# A helical minibinder against a Leptolyngbya PEP-CTERM protein

A tyrosine stands out on the binding face of this PEP-CTERM sorting domain-containing protein from Leptolyngbya, its bulky ring bordering strands rich in small alanines. A 76-residue minibinder lays helices 1 and 4 across those strands. All structures here are models, and all effects on binding are predicted from them rather than measured.

Target sequence: MRTFSTVLATIGWIGLSSISSPLNATIVSNFEITVDRSVDSDRLPPVGTKGFGTLTFDESQIQYNENNFFDPYARPPFGYYAQRPTSLSLDFFNRRYTQVNDSSIGRSTTYFSFNRTDTGSYQLKGFLVGTSDESSSLAISSNGFAAAFNNAGLAYGTVRLTSSEVIPEPSMIAGVPVALMFGWLSYRKLKRKRSKTIVLK

Starting binder: STPEENLRDLMTALRIVVDSVNSPEKRRRAMEVLQKLERGEISPKEAVDRMKEIVKGDGPFYQFLKRLYKIYERAQ

Structure prediction before any mutation:
């Protein structure tokens, strides 16, 4: 009996380590833009117009820069970062901007900085991205945005990071039944995010 | 809008582009351009032209600067 219990504990530890592999999880980072300045025109978003955006990242693409020299111009930034998102989506002023609409998304040498939470997940802290369509261009950072509309004008304002989620990859989900059988005594610690999509409607 | 408002709007948009520059040296140069514009030492056209050179090869921000200057020019 004691030898059997030791073997079960060892198998549980090995299984738990395999489940805890963080590879291929998707980080979903939501943000909101708000127009603070716009020329009064039916061709421009009025002041107070909001846009709703989502950036996604493959967790395996997050890197760590160990050099902690304070320099506001440093690239890559100190700590956790990624160089590009897997996807961008922004709904703003009856327009939808995606990585498909701007073939230069992911070619920019920009950086996306993250905090690592005490549960080991990543939350977007800072970002910048450029995107455009045939008649408009946006420059968006965690510090503000500007939108230039052909033959209409400029609108600009603030950016707010609203929420962050981690979506397990399907291969992790397929492994969950095995983990439940052997050692997911702590599966209650598996964080399930509350639905955040209601705010976007 | 007034000429003063147009310039303020231009400078605000240029500041977002400065924040996007990925090299410490290029970002320092971009900040210098913005400061010279703020002090009236260079024209709005010269400031945008210098900024376009700094972000050359970063297509989204280069396109943003092109559109930004056309908007500014039309407002004058």

Each round alters the parent sequence, meaning the best design so far.

## The helices across the target's strands

Round 1 makes D9E and L68G. Here's what the pair does: it sharply lowers predicted affinity. In helix 1, E9 keeps the salt bridge to target R37. In helix 4, glycine gives up most of leucine's contact with target L154. Lost packing and a more flexible helix are plausible causes, though neither change is tested alone.

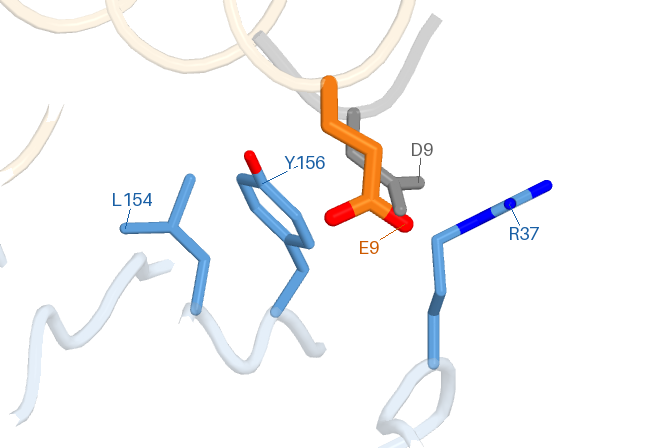
D9E beside target R37, L154 and Y156, with the old side chain gray, the new one orange and target residues blue. The close-ups each come from a single predicted structure, whose polar contacts are dashed; only those that persist from model to model count as bonds in the text.

Round 2 combines I16S and R67Q, and this variant is expected to bind far less strongly. Binder I16 rests against target A139 and G144 through A146, a patch serine hardly reaches. Binder R67 hydrogen-bonds to the target backbone at D133, E134 and S136, and also to S137 and N150, while glutamine merely touches N150. Either loss could matter.

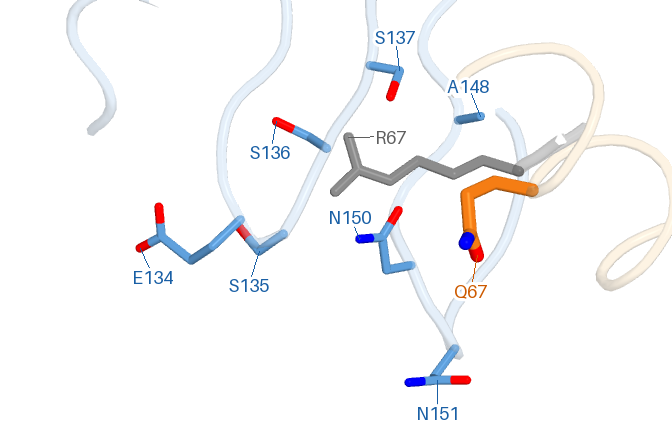
R67Q with target E134 through S137, A148, N150 and N151.

In round 3, with F64S and I71A in helix 4, predicted recognition is far poorer than in the parent sequence. The binder's F64 ring covers target S137 through A139, A146 and A148, and serine leaves this surface largely bare. Binder position 71 trades target A148 and G153 for V39 and L154, and the pose shifts. Lost nonpolar bulk may unseat the helix.

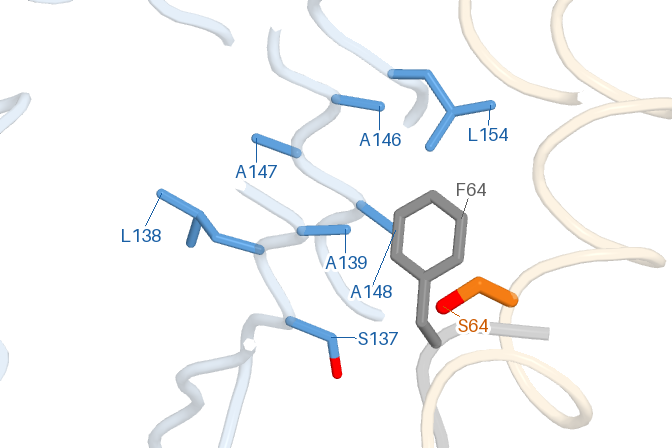
F64S with target S137 through A139, A146 through A148, and L154.

Round 4 brings E5D and R74L, which leave predicted affinity about the same. Either acid at binder position 5 only grazes target R37. Near the end of helix 4, leucine loses arginine's hydrogen bonds to target N151, so these appear dispensable. The starting design remains the parent sequence.

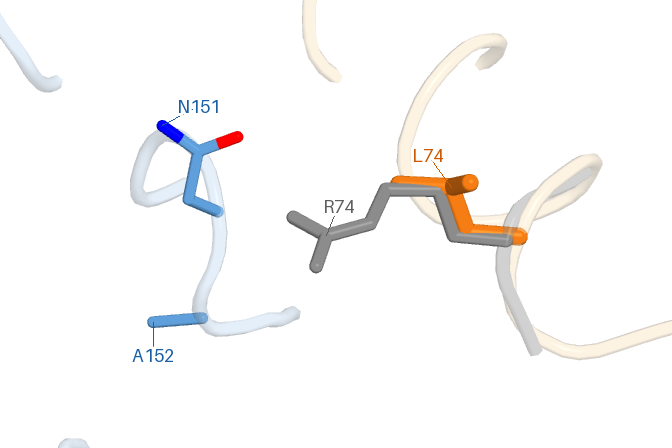
R74L near target N151 and A152.

## The loop before helix 4

Round 5 tests D58L, and the variant is predicted to bind more strongly. Aspartate hydrogen-bonds to target S108, whereas leucine only brushes it, so the contacts do not explain the gain. One possibility is that the binder avoids the cost of stripping water from a charged group. D58L is carried forward.

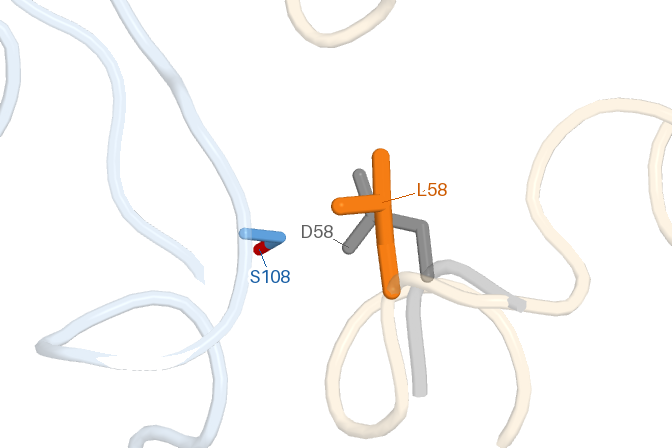
D58L beside target S108.

In round 6, the L58E variant shows poorer predicted recognition than the parent sequence. Glutamate finds no stable partner, and binder N22 loses a hydrogen bond to the backbone of target T109. Both acids now trail leucine, suggesting that negative charge is unhelpful here. L58 stays.

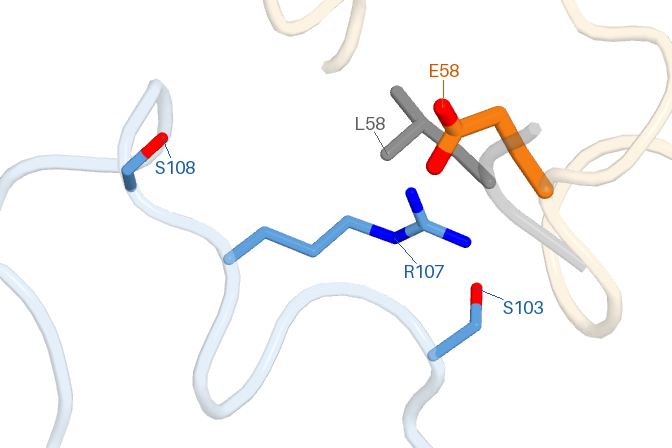
L58E with target S103, R107 and S108.

Round 7 makes G57N, which keeps modelled affinity roughly unchanged. Glycine has no lasting target contact, and asparagine only skims target R107, as might be expected at the rim of an interface. Binder N22 loses a hydrogen bond to target T109 without evident cost. The change is not kept.

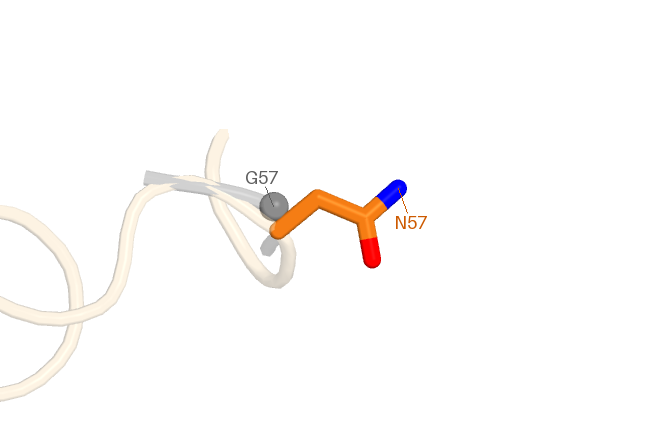
G57N, with no target residue close enough to be drawn.

## The central helices and their edges

Round 8 pairs V17M with D19N in helix 1, and the variant is predicted to bind more strongly. Methionine settles against target A139, which valine scarcely reaches, while N19 remains marginal near target L128 and S141. Binder I16 exchanges target A139 and G144 for Y156, and binder S20 gains contact with target A139 and a hydrogen bond to the I140 backbone. Longer reach, removal of a charge or both may help. Both changes join the parent sequence.

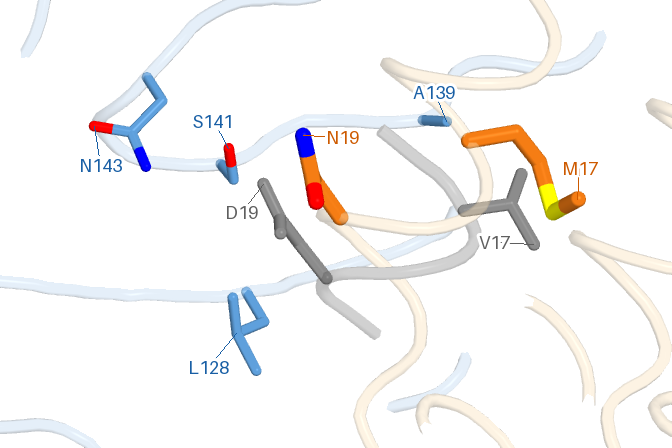
V17M and D19N with target L128, A139, S141 and N143.

In round 9, with Q63T and R67L, predicted recognition about equals that of the parent sequence. Arginine's hydrogen bonds disappear, but leucine lies against target S136, A148 and N150, and threonine meets target S137. Binder P60 and K70 also gain hydrogen bonds to target S137 and N150, respectively, perhaps offsetting the loss. Neither change is kept.

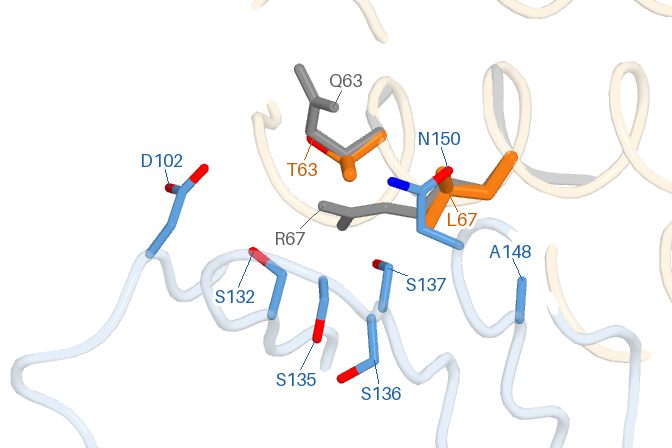
Q63T and R67L with target D102, S132, S135 through S137, A148 and N150.

Round 10 introduces I16W and A75H, which lower predicted affinity greatly. In the parent sequence, I16 fits against target F145, A146 and Y156, while A75 only grazes target D40. The variant cannot be placed reliably, so its contacts are unknown. Crowding by tryptophan is a reasonable guess, but histidine may contribute.

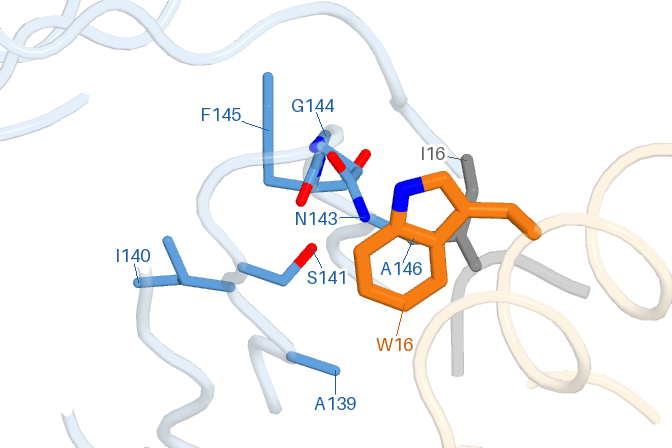
I16W with target A139 through S141 and N143 through A146.

Round 11 places N22P in the loop after helix 1, and this variant is expected to bind about as strongly. Asparagine hydrogen-bonds with target S104 and T110 and touches L128, whereas proline retains only contact with T110. A stiffer loop might compensate. The parent sequence keeps N22.

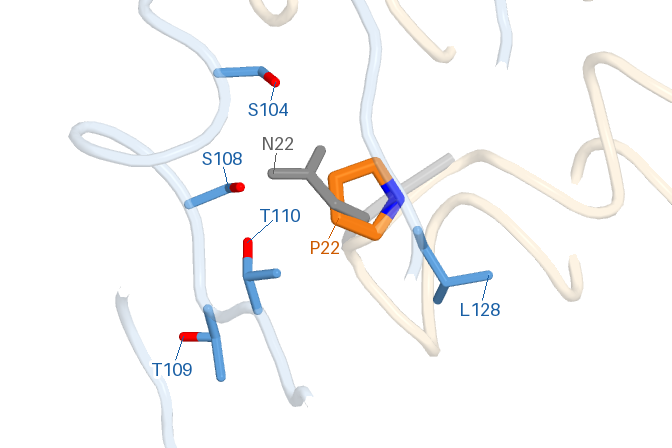
N22P with target S104, S108 through T110, and L128.

In round 12, S20V gives poorer predicted recognition than the parent sequence. Serine sits against target A139 and I140 and hydrogen-bonds to the I140 backbone. Valine lacks a hydroxyl and meets target L128 instead, while binder M17 loses target A139. This spot seems to suit a small polar side chain, and S20 stays.

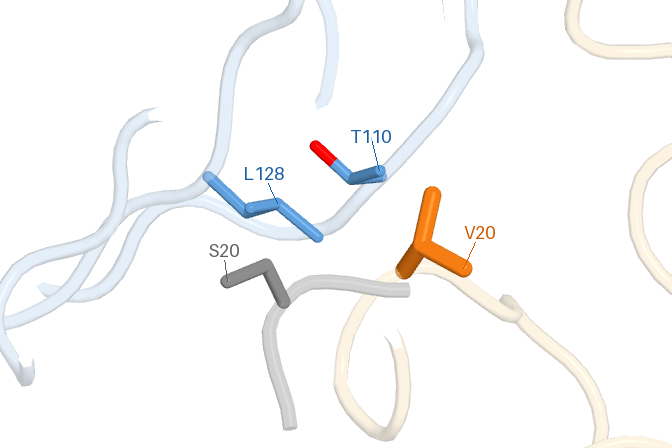
S20V near target T110 and L128, with the old binder laid onto the new pose.

Round 13 makes F64L and L68A. Here's what they do: they cut predicted affinity steeply. L64 still covers target A139 and A146 through A148 but loses S137, and A68 hardly reaches target L154. Binder A13 and I16 lose contacts too. As in round 1, shrinking position 68 accompanies a large drop, but again a second change may share the blame.

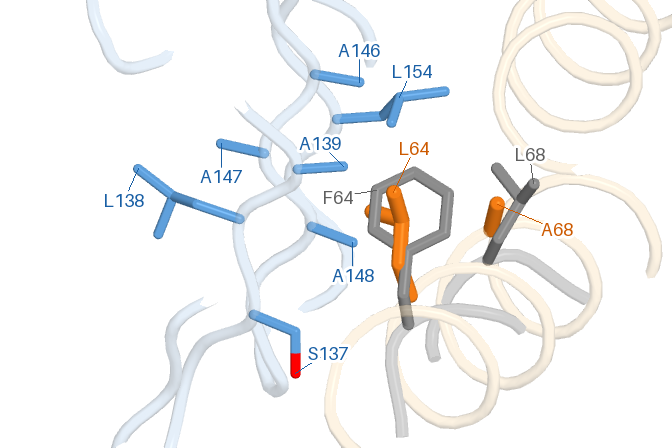
F64L and L68A with target S137 through A139, A146 through A148, and L154.

Round 14 combines N19Y and S20W, and the variant is predicted to bind much less strongly. Tyrosine, like asparagine before it, makes only glancing contacts. Tryptophan lies against target L128 and A139 without serine's bond to I140, and binder M17 again loses target A139. The resemblance to S20V suggests that position 20 has little room, although Y19 may also matter.

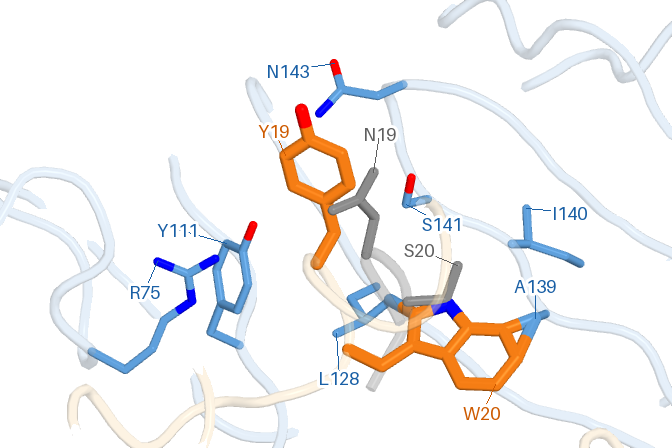
N19Y and S20W with target R75, Y111, L128, A139 through S141, and N143.

In round 15, with I16W and F64Y, predicted recognition falls far below that of the parent sequence. W16 trades target Y156 for G144, while Y64 loses target S137, A139 and A148 and meets L154. The pose shifts, and binder M17 and S20 both leave target A139. Extra bulk on either helix may prevent close seating, and the pair is dropped.

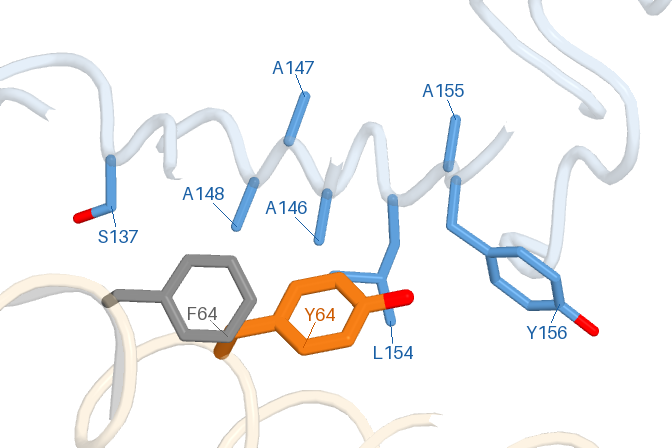
F64Y with target S137, A146 through A148, and L154 through Y156.

## The loop between helices 1 and 2

Round 16 pairs N22P with S23D, which raises predicted affinity. Proline again keeps only target T110. Where serine just brushes target S108 and T109, D23 forms a salt bridge with target R75 and a backbone-to-backbone hydrogen bond with T109. Since N22P alone is about neutral, the gain likely comes from S23D, at least alongside proline. Both changes are kept.

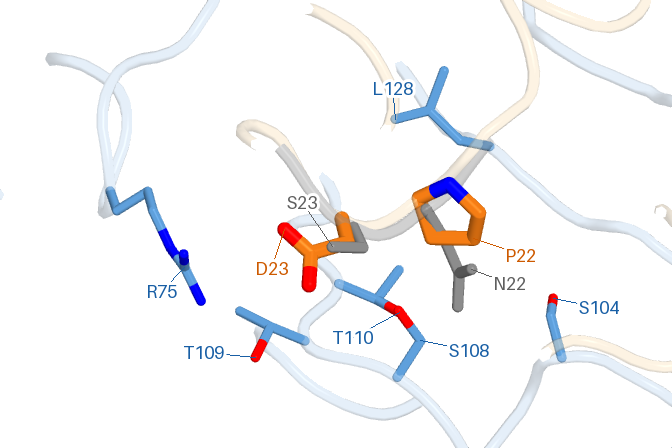
N22P and S23D with target R75, S104, S108 through T110, and L128.

## The whole interface

The best design carries V17M, D19N, N22P, S23D and D58L. It is predicted to bind far better than the start, and its interface is modelled with confidence.

Final binder: STPEENLRDLMTALRIMVNSVPDPEKRRRAMEVLQKLERGEISPKEAVDRMKEIVKGLGPFYQFLKRLYKIYERAQ

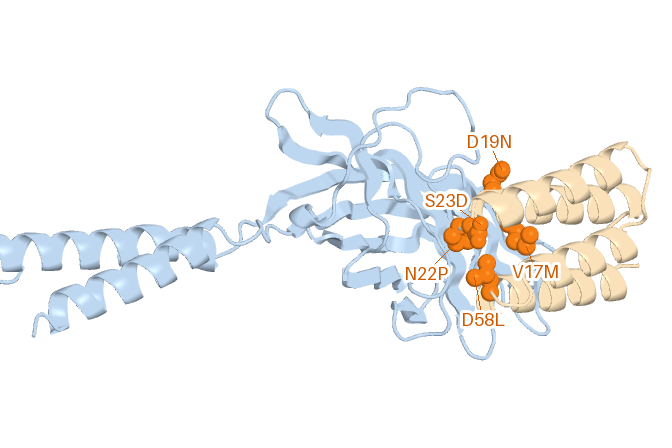
The final complex, with the target pale blue, the binder pale orange and side chains that differ from the start as orange spheres.

The predictions favor a closely fitted nonpolar surface over the target's alanine-rich strands: binder I16 against target F145, A146 and Y156, M17 and F61 at target A139, F64 across target A146 through A148, and L68 against target L154. Variants that shrink or enlarge binder positions 16 and 64, or shrink 68, all fare much worse, though each carries a pair of changes.

Around this core, the predictions favor polar residues with specific partners: a small serine at binder position 20 for the target I140 backbone, and aspartate at 23 for target R75. Binder D9 retains its pairing with target R37 and Y156, while the hydrogen bonds of binder R67 and R74 appear replaceable. The models prefer leucine to an acid at binder position 58, and argue against larger side chains at 20 or tryptophan at 16.